Side-chain changes in a minibinder against a clostridial DUF1659 protein

The starting design was a helical minibinder of 81 residues, modelled against a DUF1659 domain-containing protein from Clostridia.

Target sequence: MAVTKSIQTTSLSIEVQKSVDKSGDPIYAKKTFSNVKTDAAPENIYDVAEAIKGVLDSKTRDCFINESSSLVTA

Starting design: QEELEEFEEVIEEYVKKYMDEEDVEEFSSYAKQLSKNPKLFRRLKRALKKRLKKFAKKGNKEIIRAFLEIFLQLIKSLLNQ

The binder's third and fourth helices lay against the target helix running from N44 to V55, and the fourth also reached the target's strand residues K31 and F33. Binder F67, I70 and L74 covered hydrophobic surface, while binder R43 and K58 formed salt bridges with target D57 and D47, respectively. All structures and binding effects here were computed, not measured. Each mutant was built on and compared with the incumbent, the best design up to that point.

1. The I70F, Q81H mutant was expected to be a weaker binder. Binder I70 had packed on target F33, V48 and I52, and phenylalanine added L12 and V36. However, binder F67 lost target I52, so the larger ring may have crowded its neighbours. H81, at the binder's tip, made no lasting contact, and its share is unknown.

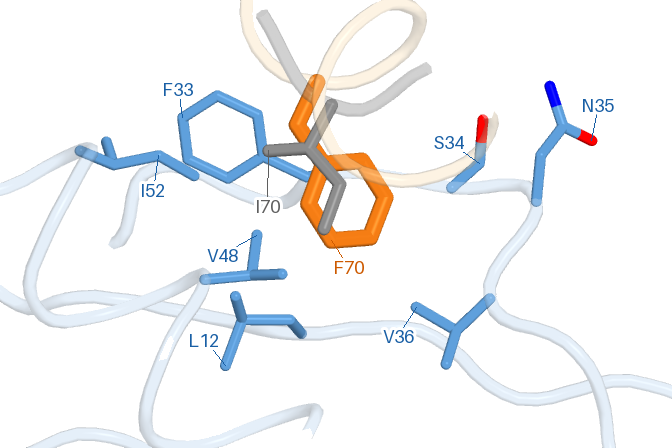
I70F near target L12, F33, V36, V48 and I52, with the old side chain gray, the new one orange and target residues blue. Dashes in these pictures mark polar contacts in a single prediction; the discussion ignores those that don't recur across predictions.

2. Together, A47D, E62A and I63G were expected to hurt greatly, and no reliable binding pose emerged. Binder A47 had rested on target V55, a poor neighbour for a carboxylate. Binder I63 had packed on target N44, which E62 only grazed. Glycine removed that packing side chain and can also destabilize a helix.

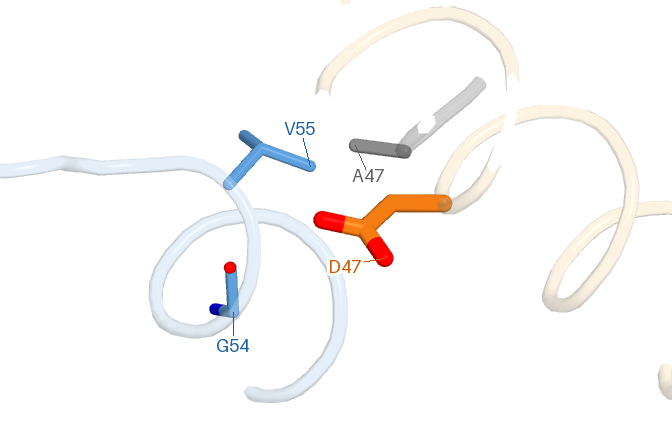
A47D beside target G54 and V55.

3. I63R gave a mutant expected to be a weaker binder. Arginine kept the packing on target N44, added a hydrogen bond to it and paired with target D47. Meanwhile, binder K58 lost its own bridge to that aspartate, so the arginine may have merely traded partners while giving up a hydrophobic side chain.

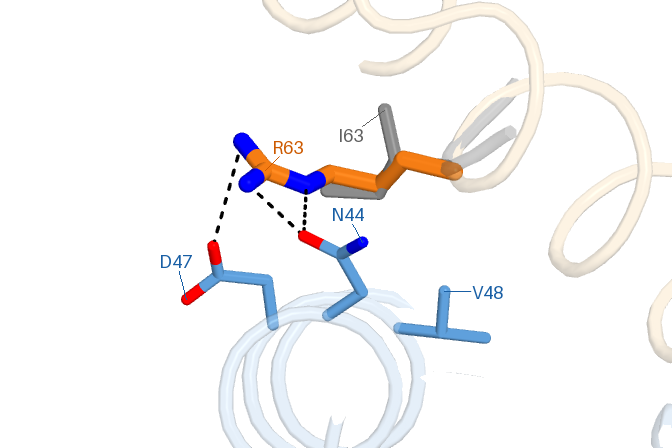
I63R with target N44, D47 and V48.

4. A much weaker binder was expected from E62F, F71I and L74S, and the complex could not be modelled with confidence. Binder F71 had packed on target V55, and L74 on target F33, V55 and L56. Shrinking both plausibly left this greasy patch uncovered, though the ring at binder position 62 may also have mattered.

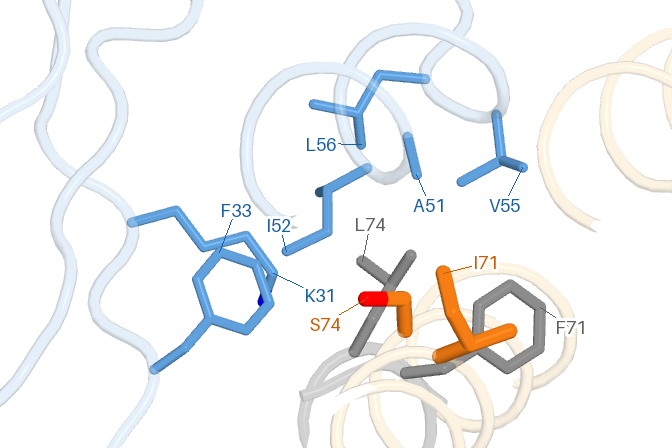
L74S and F71I near target F33, I52, V55 and L56.

5. K58L was expected to hurt. The binder's lysine had formed a salt bridge with target D47, whereas leucine found no steady partner. An uncharged, greasy side chain apparently had little to offer at this acidic edge.

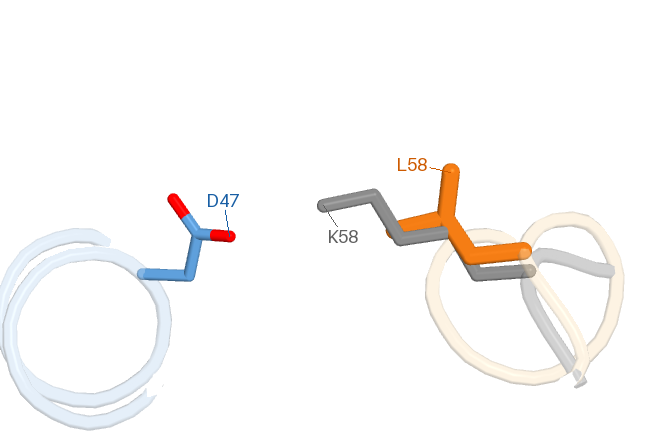
K58L beside target D47.

6. The A66I mutant was expected to be a stronger binder and became the incumbent. Alanine had scarcely reached target V48, but isoleucine packed against it, probably filling spare room. Nearby, binder E62 gained packing on target A40 and a hydrogen bond to the backbone of target A41.

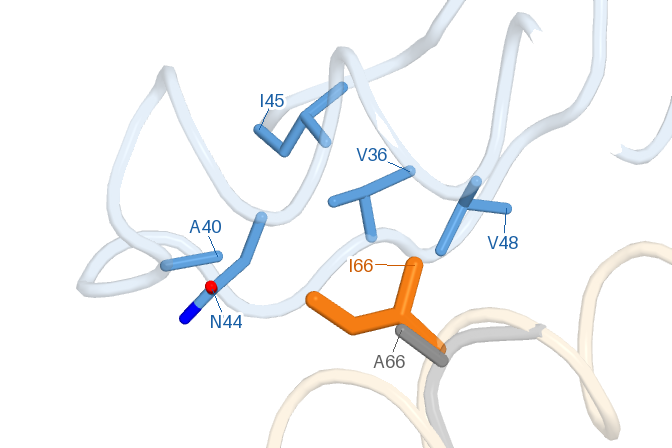
A66I among target V36, A40, N44, I45 and V48.

7. Combining K58L with F71K was expected to hurt severely, and left no dependable pose. K58L had been unfavourable alone. The larger penalty here suggested that lysine was also a poor replacement for binder F71, perhaps because it brought charge near target V55.

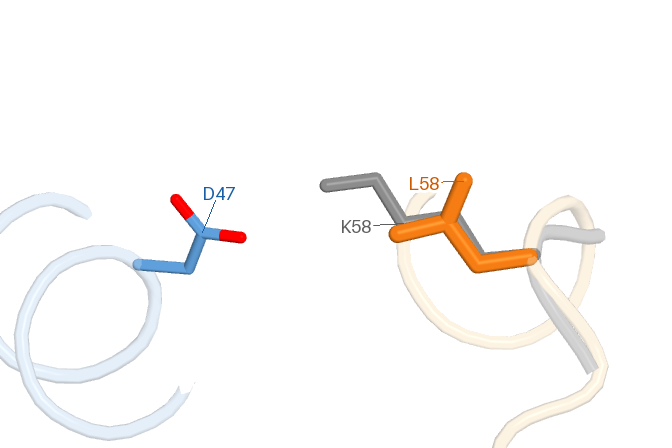
K58L near target D47, with the mutant laid onto the earlier design's pose.

8. With L44M, E62N and Q73M, the design was expected to be a far weaker binder. Binder N62 lost the glutamate's hydrogen bonds to target A41 and N44. Binder M73 still packed on target F33 and S34, but could not reproduce the glutamine's hydrogen bonds to S34. These polar losses seemed likelier causes than binder position 44, which had only brushed target V55.

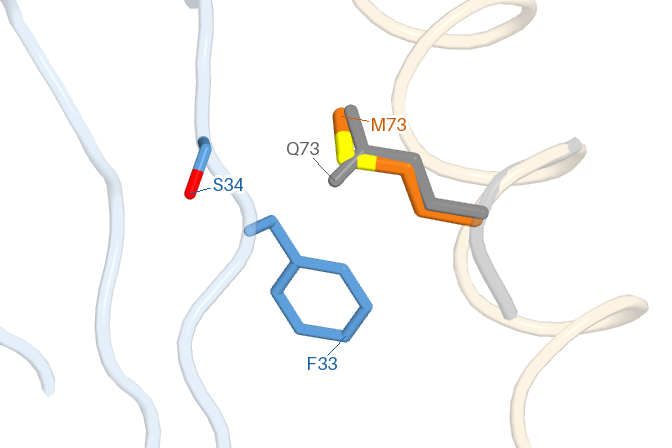
Q73M with target F33 and S34.

9. L74Y was expected to make little difference, and the incumbent stayed. Tyrosine kept target V55 and exchanged F33 for K31 and L56, while binder I70 lost target V48. The gains and losses may have cancelled.

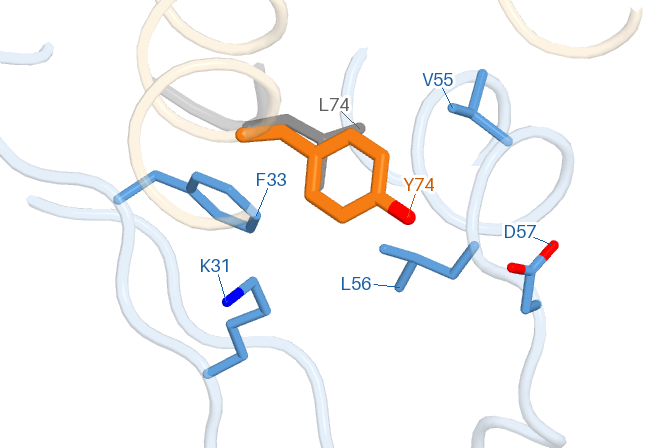
L74Y near target K31, F33, V55 and L56.

10. The combination of L44H, I63Y and I70M was expected to hurt badly. Binder H44 skimmed target V55, Y63 added hydrogen bonds to target N44 and D47, and M70 kept the isoleucine's partners while reaching target L12. Binder R43 lost a hydrogen bond to the backbone of target V55, but the contacts did not explain so large a drop.

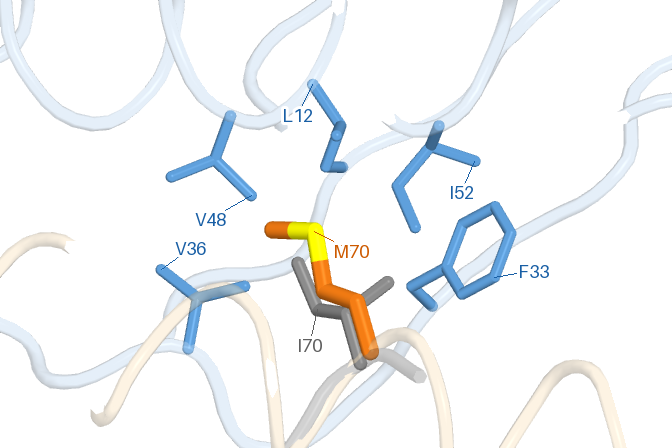
I70M among target L12, F33, V36, V48 and I52.

11. Q73Y alone was expected to yield a much weaker binder. Tyrosine still packed on target F33, but lost the glutamine's packing on target S34 and its hydrogen bonds to that serine, backbone included. Methionine had lost those bonds too, suggesting that this site needed the amide's hydrogen bonding more than bulk.

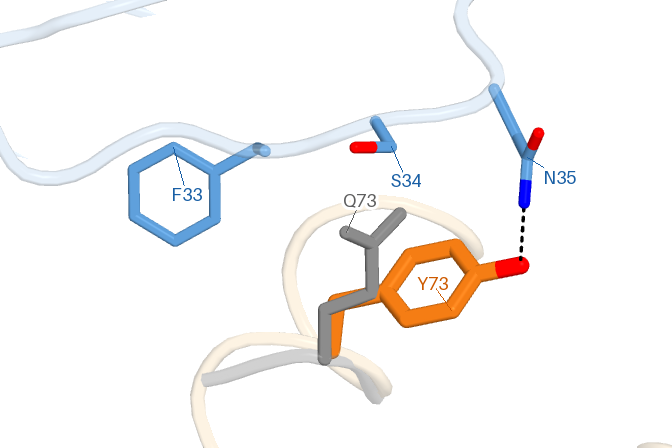
Q73Y beside target F33, S34 and N35.

12. A47V, F55W and R65E were together expected to help, and this mutant became the incumbent. Binder V47 extended the alanine's packing from target V55 to G54, and W55 stayed on target A51. Binder R65 had sat near the like-charged target K37, and glutamate turned that repulsion into a salt bridge. No substitution was tested alone, so none can take the credit. Binder K58 lost its bridge to target D47, which was evidently dispensable in this setting.

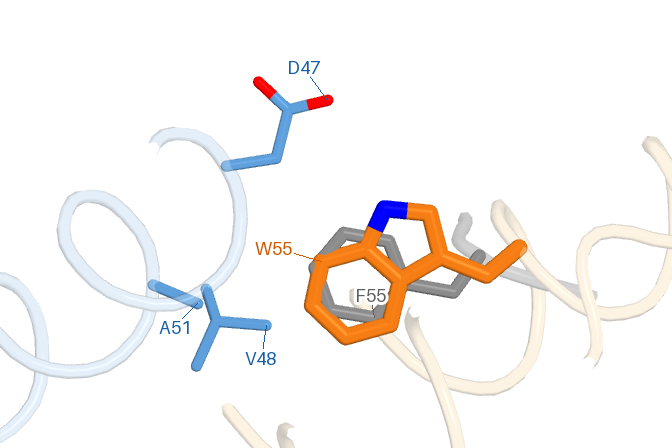
F55W with target D47, V48 and A51.

13. The W55T, E62G mutant was expected to be a far weaker binder. Neither new residue held a contact: the tryptophan's packing on target A51 vanished, as did the glutamate's links to target A40, A41 and N44. Binder R51 and K54 formed salt bridges with target D47, which apparently could not compensate.

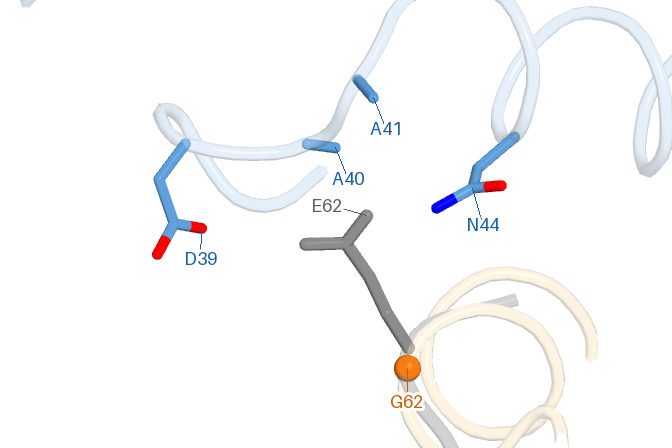
E62G near target D39, A40, A41 and N44.

14. A stronger binder was expected from E2S with R51N, and the pair was carried forward. Binder position 2 had no steady target contact before or after. Asparagine only grazed target A51, where arginine had packed. Binder I66 gained target A40, while R43 lost a hydrogen bond to the backbone of target V55. These shifts offered no clear explanation.

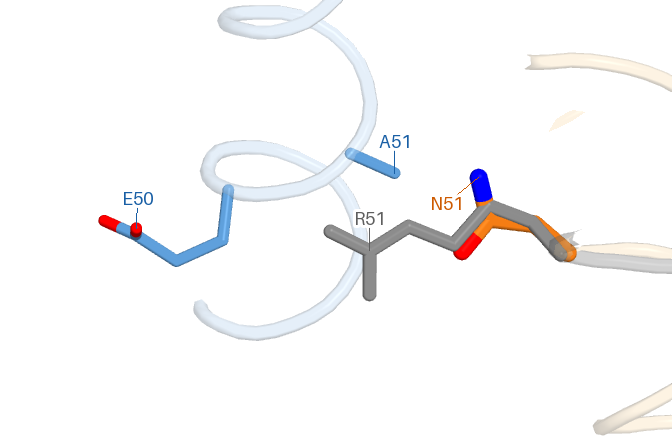
R51N beside target E50 and A51.

15. K50R with S77E was expected neither to help nor to hurt, and was not kept. Binder position 50 stayed without a partner. At binder position 77, a hydrogen bond to target K31 became a salt bridge, perhaps worth little because water competes well for exposed charges.

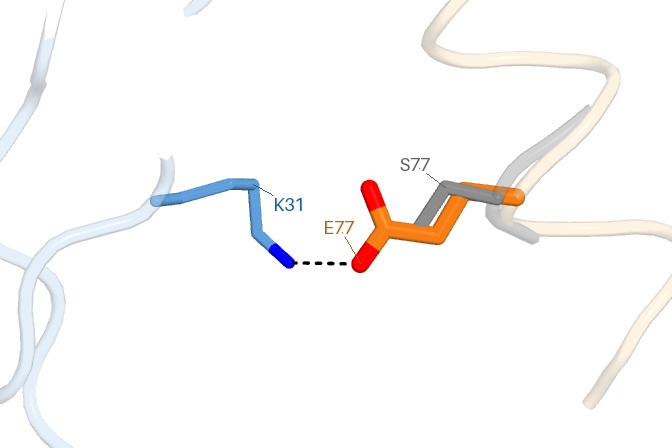
S77E with target K31.

16. Pairing L44I with S77E left the expected binding about the same, so the incumbent remained. Isoleucine packed on target V55 as leucine had. Binder E77 again bridged to target K31, this time also packing on it, with no evident benefit.

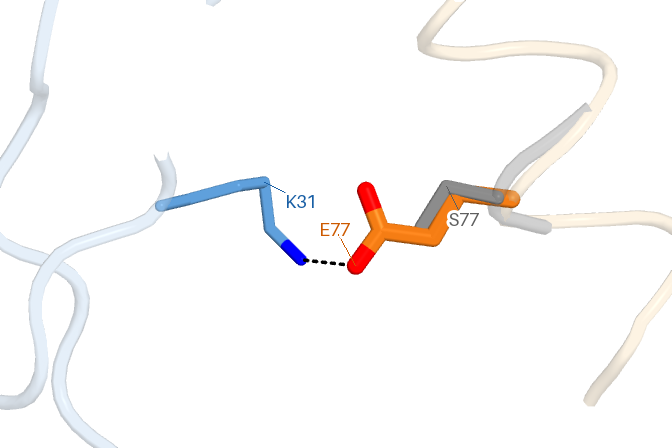
S77E beside target K31.

17. L44K and L74I were expected to hurt. Binder K44 kept target V55 and added a salt bridge with target D57. Binder I74 kept target F33 and I52 but lost V55, and binder W55, I66 and I70 also lost packing. The new polar contacts may not have repaid that looser fit.

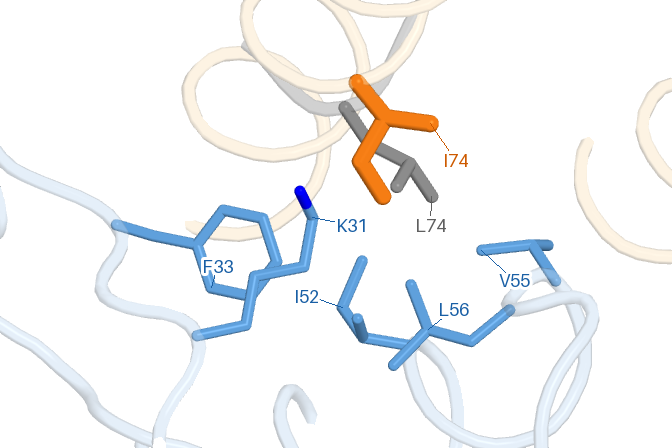
L74I near target F33, I52, V55 and L56.

The best design came from mutant 14 and carried E2S, A47V, R51N, F55W, R65E and A66I. It was expected to be a far stronger binder than the start, with a confidently modelled interface.

Final design: QSELEEFEEVIEEYVKKYMDEEDVEEFSSYAKQLSKNPKLFRRLKRVLKKNLKKWAKKGNKEIIEIFLEIFLQLIKSLLNQ

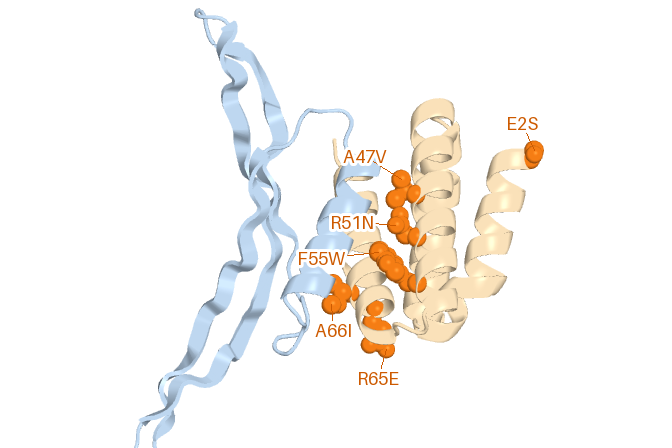
The final complex, with the target pale blue, the binder pale orange and side chains that differ from the start as orange spheres.

The predictions favored close hydrophobic cover of target F33, V48, A51, I52 and V55. The binder supplied it with isoleucines at 63, 66 and 70, aromatic rings at 55 and 67, leucine at 74 and valine at 47. Isoleucine at 66 was the only substitution expected to help when tested alone, and tyrosine was tolerated at 74.

Around that core, they favored binder Q73 hydrogen bonding to target S34, binder E62 reaching target A41 and N44, and binder E65 facing target K37, although the last two were changed only alongside other substitutions. Binder R43 remained paired with target D57.

They disfavored tyrosine at binder position 73, arginine at 63 and leucine at 58, as well as combinations that shrank the packing side chains or put charge beside target V55. Extra contacts alone, including salt bridges to target K31, D47 or D57, did not ensure better predicted binding.